# Minibinder design against phosphopantothenoylcysteine decarboxylase

The target is phosphopantothenoylcysteine decarboxylase from Planctomycetia.

Target sequence: MNSNSSNAIQRSICVCVTGGGGCYKMAGVVSALAQQGDNVTVILTGNASRFIGESTFYALSGNPVITSVFDDDSAPFGAHINVARTCQLLLVAPATANFIAKASQGISDCIASTTYLAFGGPIVVAPSMNDEMWNKPTTQRNIQRISDDGAIVIGPSTGWLSCRSDGVGRLEEHDAIMAAIDSHYPN

Starting binder, the first template: HRYRNWSIEELREALLALIDVIDQLKAYMEENGSDPEDEKILEDFEKAKERILKKLEEKEANQ

Backbone model:
């Protein structure tokens, strides 16, 4: 859109990748954000690394990937504080049922949950889980709680899941994730 | 601006990582069929790989 945007302030976005389906889509989102000129910091949890490695996200973002609270020598108060100070939007995608439960309760026991708790800007959360997990009352209560706390929940959508179900649970579509970032990024 | 200060070793590792994820995505698309989002993602990965390759060739030429 901005053909003359050489004077625009660079966006600074943290993408927190937790486990679950859709990790290739998130590599695509990180790549697209970085190619359009955004400064992307990736947090990668241990379960997410089983799908796409840290080195892939490093190559796509151009920035070192954060995997633990004390992972970054340049962040003496912890990587989560550095993210909260330097990034203007946090995206958690895919967000597992486990992550959502922790976020709803204020638990801060890993880099992802600790960063969520410390982050003061807009937070977009894109859930991904099988439809039985999505439909559980406890999951729906946890989603409602983070929404009440101000998180912007996008998706999940329908589609084939690894459990061969057509139910709701699939990570939101690439373009919808990109649009949510654009519409919620502070201006 | 991305990759500008990366070492040759960092660029080689990034190139290998991009080759690997591209191959995995192509295999996924062949097995499951592709949709426009997958094609767009693949194009973005190929552009990133090309950028890394060009930078690596520049640095190796100056060695």
């Amino acid at each position: 859109m901005n053909s003359n945007s050489s004077n625009a302030i660079q966006r600074s976005i943290c993408v927190c990748v937790t486990g679950g389906g859709g990790c290739y889509k998130m590599a695509g989102v990180v790549s697209a954000l970085a190619q359009q000129g955004d400064n992307v910091t990736v947090i990668l949890t241990g379960n997410a690394s089983r799908f796409i490695g840290e080195s892939t996200f490093y190559a796509l973002s151009g920035n070192p990937v954060i995997t633990s609270v004390f992972d970054d020598d340049s962040a003496p108060f912890g990587a989560h504080i550095n993210v909260a100070r330097t990034c203007q939007l946090l995206l958690v995608a895919p967000a597992t049922a486990n992550f959502i439960a922790k976020a709803s309760q204020g638990i801060s026991d890993c880099i992802a949950s600790t960063t969520y708790l410390a982050f003061g800007g807009p937070i977009v959360v894109a859930p991904s889980m099988n439809d039985e997990m999505w439909n559980k009352p406890t999951t729906q209560r946890n989603i409602q709680r983070i929404s009440d706390d101000g998180a912007i929940v996008i998706g999940p959508s329908t589609g084939w899941l690894s459990c061969r179900s057509d139910g709701v649970g699939r990570l939101e579509e690439h373009d919808a994730i990109m649009a949510a970032i654009d519409s919620h990024y502070p201006n | 601006h991305r990759y500008r200060n990366w070492s040759i070793e960092e660029l080689r590792e990034a190139l290998l990582a991009l080759i690997d994820v591209i191959d995995q995505l192509k295999a996924y698309m062949e097995e499951n069929g592709s949709d426009p989002e997958d094609e767009k993602i693949l194009e973005d990965f190929e552009k990133a790989k090309e950028r890394i390759l060009k930078k690596l060739e520049e640095k190796e030429a100056n060695q």

All structures and outcomes here are computed predictions, and none has been tested in the lab.

## 1. F45->M and K47->Q

This variant is predicted to bind more weakly than the template. Both mutations are in the binder's second helix, where F45 rests against target A27, G28, S31 and L60, while K47 only grazes target Q35. The model cannot place the variant reliably. Flexible methionine may fill this mostly nonpolar patch less well than a flat ring, but the two mutations cannot be separated.

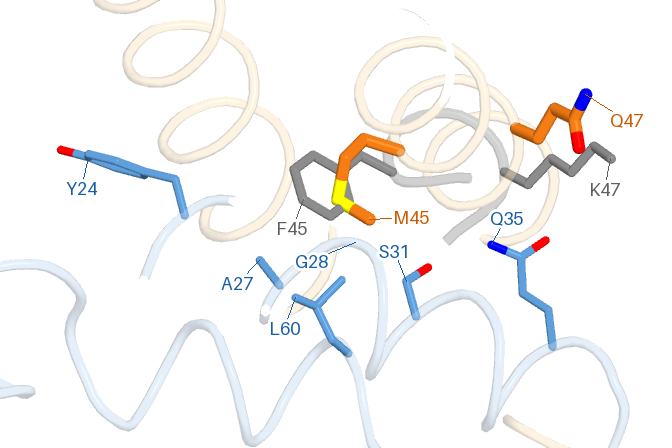
F45->M and K47->Q near target Y24, A27, G28, S31, Q35 and L60, with old side chains in gray, new ones in orange and target residues in blue. Each close-up shows one of several predicted models, with close polar atoms joined by dashes; the description keeps to bonds found in a majority of the models.

## 2. A17->V and E37->A

Computed binding goes down, and no dependable binding geometry emerges. A17, in the binder's first helix, lies against target S55, where a branched valine may be too bulky. E37, in the second helix, touches target E173 and H174 and hydrogen-bonds to the H174 backbone. Alanine removes a like-charge pairing with E173, but also the side chain available for those contacts.

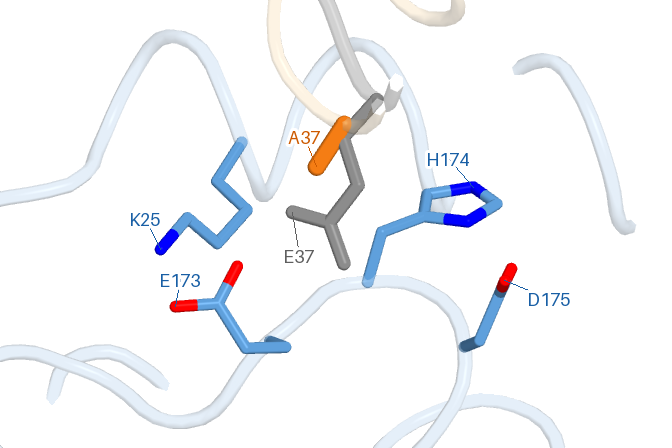
E37->A beside target K25, E173, H174 and D175.

## 3. E37->H

With E37->H alone, the binder is less likely to bind, by the model, and its placement is uncertain. Histidine, like alanine, removes the negative charge next to target E173, yet neither variant benefits. The glutamate's fit against target H174 and its backbone hydrogen bond may be worth more than the repulsion costs.

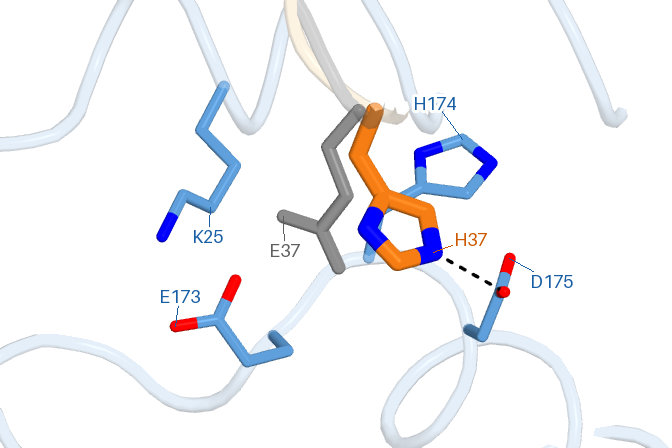
E37->H beside target K25, E173, H174 and D175.

## 4. K47->N

The variant ranks about the same, and the template stays. The binder's marginal contact with target Q35 at position 47 disappears with the shorter asparagine, while binder R51 now leans on Q35. The lysine therefore seems to contribute little, which points to F45->M as the likelier problem in variant 1.

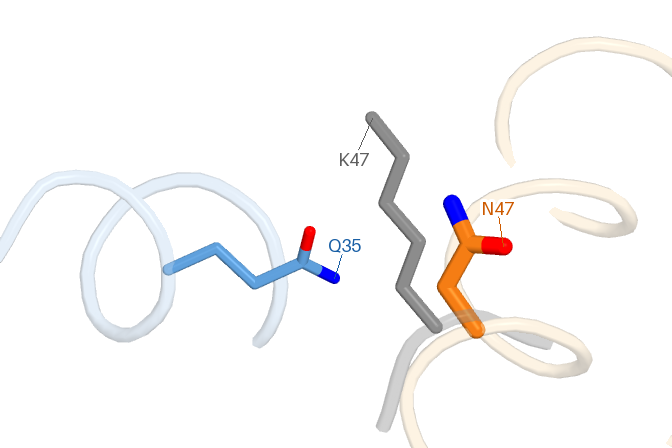
K47->N near target Q35.

## 5. Y3->R and R51->Y

Predicted binding weakens with this pair. Y3, in the binder's N-terminal loop, hydrogen-bonds to the backbone of target A59, and R51, in the second helix, only brushes target Q35. Arginine's different shape might disrupt the bond to A59, but the model finds no convincing arrangement in which to check this, and either mutation could be responsible.

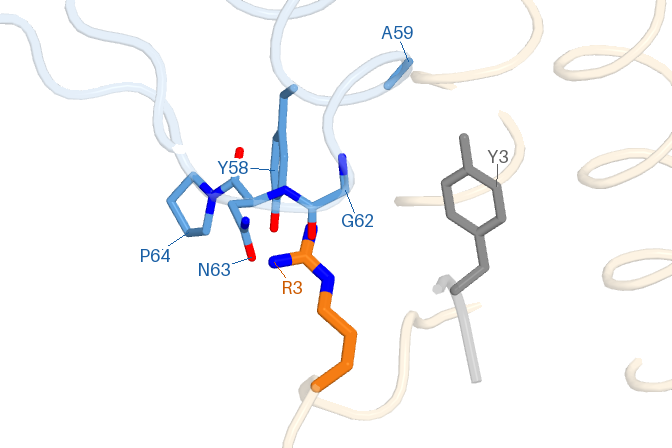
Y3->R, laid onto the template's pose, near target Y58, A59, G62, N63 and P64.

## 6. V21->I

Computed binding is essentially unchanged, so the template keeps valine. V21, in the binder's first helix, sits against target Y24 and T56. Isoleucine holds both contacts, and its extra carbon also reaches target I52. The site appears to accept either branched hydrophobic residue, and the added contact brings no clear gain.

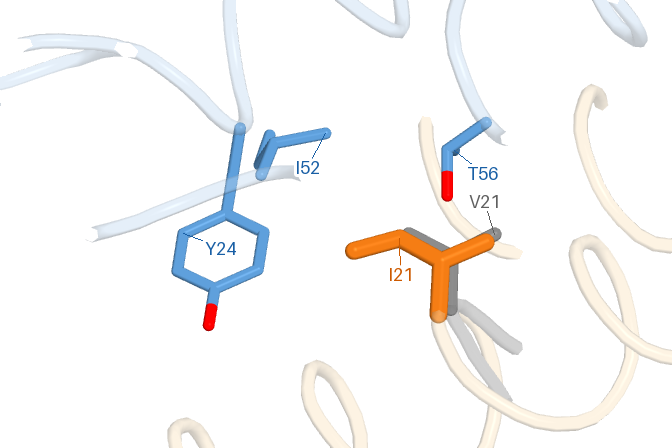
V21->I among target Y24, I52 and T56.

## 7. E10->Y and I41->P

The variant ranks worse and has no well-defined position on the target. In the template, E10 of the first helix hardly reaches target Y58, while I41 of the second lies over target G28. Proline lacks the backbone NH needed for helical hydrogen bonding and probably distorts the helix where it meets the target. That could mask any effect of the tyrosine.

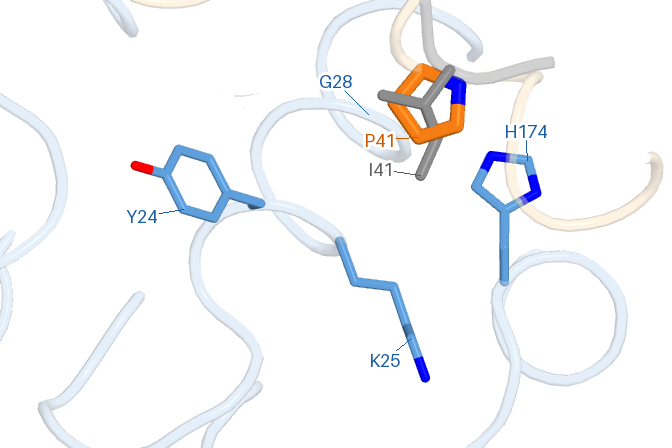
I41->P, laid onto the template's pose, near target Y24, K25, G28 and H174.

## 8. F45->V and K47->F

The model rates this variant less likely to bind and cannot settle on how it docks. Valine is hydrophobic but probably too short to span target A27, G28, S31 and L60 as F45 does. Since binder position 47 tolerates asparagine, the loss of F45 is again the main suspect, although a new ring near target Q35 could also interfere.

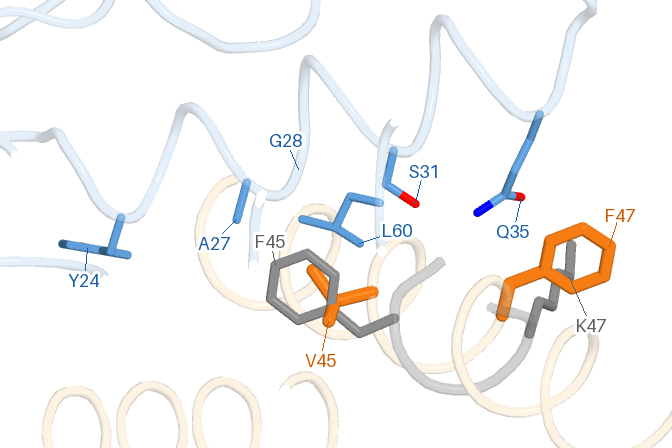
F45->V and K47->F near target Y24, A27, G28, S31, Q35 and L60.

## 9. A14->V and Q24->M

These two mutations in the first helix lower computed binding and leave the complex poorly defined. Binder A14 sits against target A59, and binder Q24 both touches and hydrogen-bonds to target Y24. Valine may crowd the close alanine-to-alanine contact, while methionine lacks the amide for that hydrogen bond. Either could explain the result.

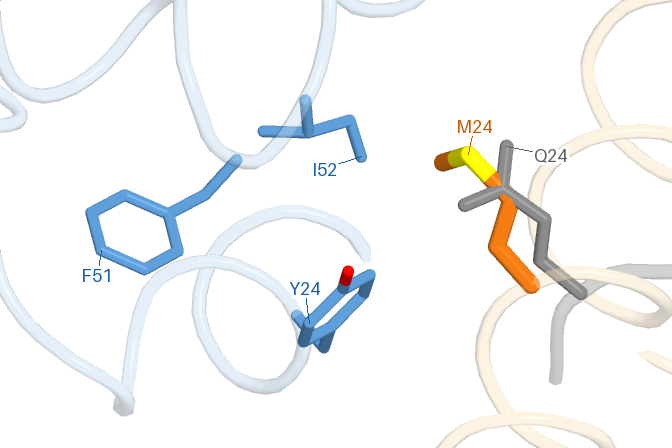
Q24->M beside target Y24, F51 and I52.

## 10. D44->L

This variant is predicted to bind far more tightly and becomes the template. D44, in the second helix, offers only a backbone hydrogen bond to target Q35. Leucine keeps that bond and adds contacts with target G28 and A32. These small residues leave an open, nonpolar stretch of helix, which plausibly suits leucine much better than a charged group that prefers water.

Other contacts adjust too. Binder R2 reaches target A34, V21 reaches target I52, and Q24 now leans on target F51 instead of Y24. Binder E37 no longer rests against target E173.

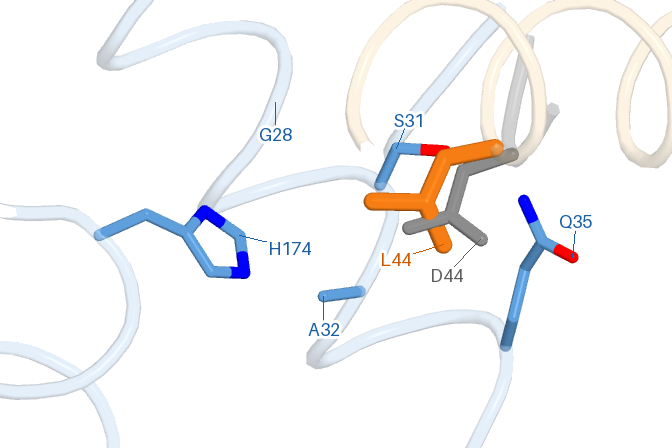
D44->L among target G28, S31, A32, Q35 and H174.

## 11. W6->H and I52->V

Computed binding falls sharply from the new template, and the model no longer places the binder with confidence. W6, in the N-terminal loop, covers target Y58 and G62, which the smaller, more polar histidine probably does less well. Binder I52, in the second helix, has only a slight contact with target A59, though shortening it might affect the binder's own packing. The tryptophan is the likelier loss, but it is not tested alone.

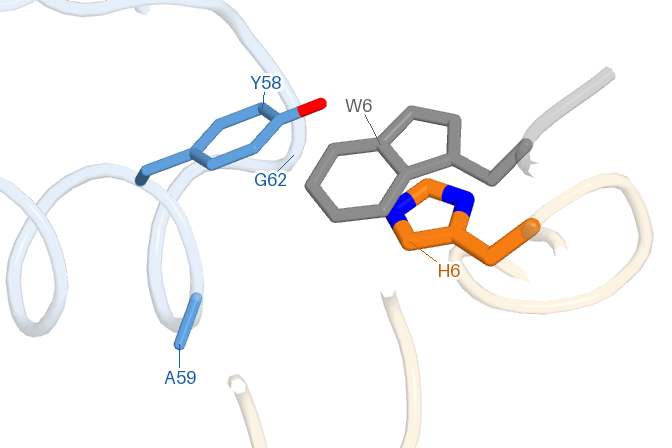
W6->H near target Y58, A59 and G62.

## 12. Y3->G and L25->V

The variant ranks far worse. Binder Y3's hydrogen bond to target A59 gives way to a backbone-to-backbone bond between glycine and target G62. In the first helix, V25 touches target Y24 just as L25 does.

Binder R2 loses target A34 and G62, and binder Q24 loses target F51. New contacts, including binder W6 with target A59 and a salt bridge from binder D35 to target K25, do not compensate. Glycine may loosen the N-terminal loop, although valine's lower helix propensity could also matter.

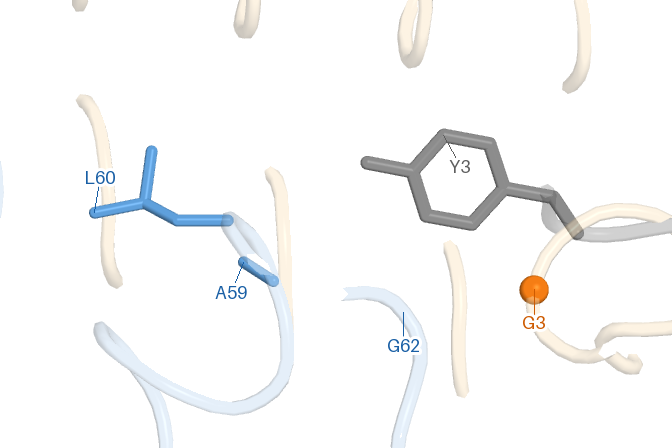
Y3->G near target A59, L60 and G62.

## 13. F45->Q

On its own, F45->Q is predicted to bind far more weakly. Glutamine gives up the ring's contacts with target A27, G28, S31 and L60 and hydrogen-bonds to the backbone of target Y24 instead.

The binder shifts, forming some new contacts, such as a salt bridge from its D38 to target R170. Its N-terminal loop loses contacts between R2 and target G62, Y3 and target A59, and W6 and target Y58. Together with the methionine and valine variants, this suggests that the aromatic ring holds the whole binder in register.

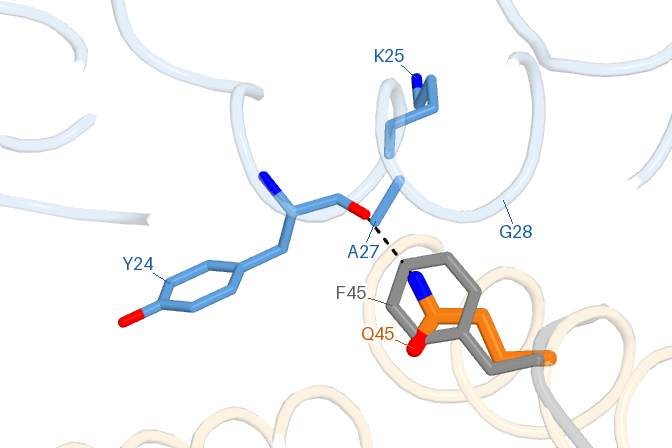
F45->Q near target Y24, K25, A27 and G28, with the old binder laid onto the new pose.

## 14. Y28->E and L44->S

The pair makes binding much less likely, by the model. Y28, in the binder's first helix, lies against target R164, whereas glutamate only skims target Y24 and forms no salt bridge with the arginine. S44 keeps the backbone bond to target Q35 and adds hydrogen bonds to target S31 and Q35, but leaves target G28 and A32 uncovered.

Binder D38 and I41 also lose contacts with target Y24, as does binder K40 with target H174. The result fits a preference for a nonpolar side chain at 44, though Y28->E may share the blame.

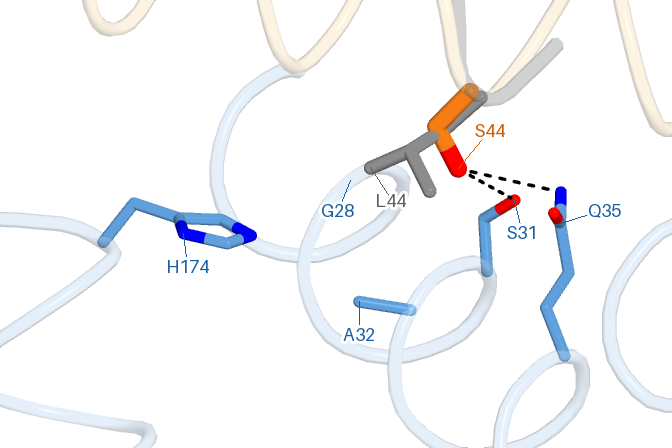
L44->S among target G28, S31, A32, Q35 and H174.

## 15. E10->R and K54->A

Computed binding goes up, and both mutations enter the template. In the first helix, where E10 scarcely meets target Y58, the longer arginine lies against that tyrosine and hydrogen-bonds to it. Binder position 54, in the second helix, makes no lasting target contact as lysine or alanine.

Elsewhere, binder D35 gains a salt bridge with target K25 and E37 regains contact with target E173, while F45 loses target S31. R10 offers the more direct explanation, but alanine could help by stabilizing its helix.

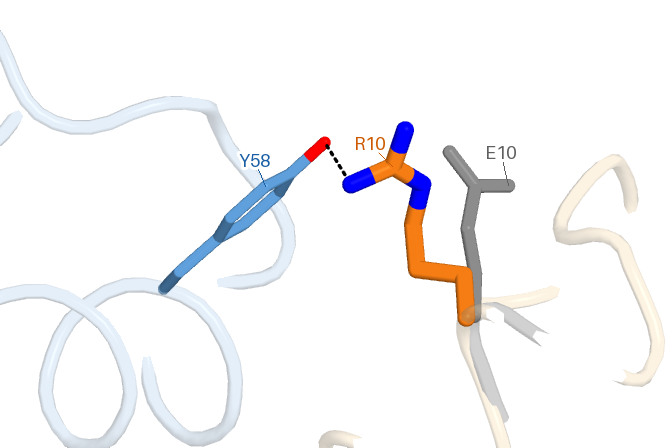
E10->R beside target Y58.

## The final design and what the target favors

The best design carries D44->L, E10->R and K54->A. It ranks far better than the starting binder, and its predicted interface is confident.

Final sequence: HRYRNWSIERLREALLALIDVIDQLKAYMEENGSDPEDEKILELFEKAKERILAKLEEKEANQ

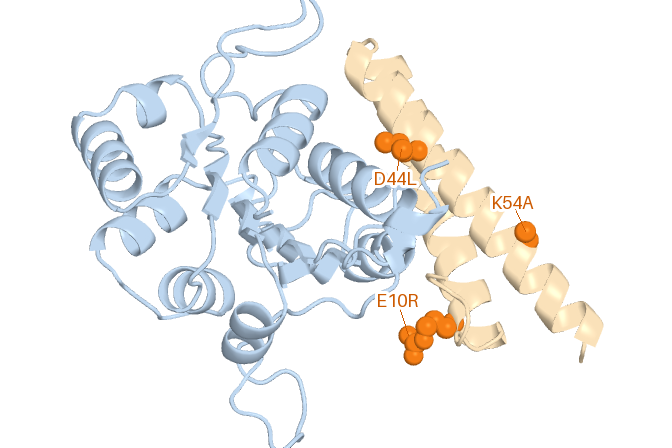
The whole final complex, with the target in pale blue, the binder in pale orange and side chains that differ from the start as orange spheres.

The predictions favor large hydrophobic side chains over the small residues of one target helix. The clearest evidence is for binder L44 over target G28 and A32, and binder F45 against target A27 and nearby L60. Binder I41 extends this cover to target Y24 and K25.

Around target Y58, A59 and G62, the favored binder keeps Y3 and W6 and adds R10. Its first helix presents small A14 and A17 to target A59 and S55, L18 to target L60, valine or isoleucine at 21 near target I52 and T56, and Y28 to target Y24, F51 and R164. Apart from position 21, support for these choices comes only from paired mutations or modelled contacts.

At the charged edge, the model pairs binder D35 with target K25 and R170, D38 with target R164, and K40 with target D175. Binder E37 bridges to target K25, and in the starting design it outperforms histidine despite the nearby target E173. Binder position 47 appears to matter little.

The predictions argue against polar residues at 44 or 45, even ones that add hydrogen bonds, and against removing a like-charge pairing without weighing that residue's other contacts. More tentatively, they disfavor smaller side chains at 3, 6 or 45, bulkier ones at 14 or 17, and proline within the second helix.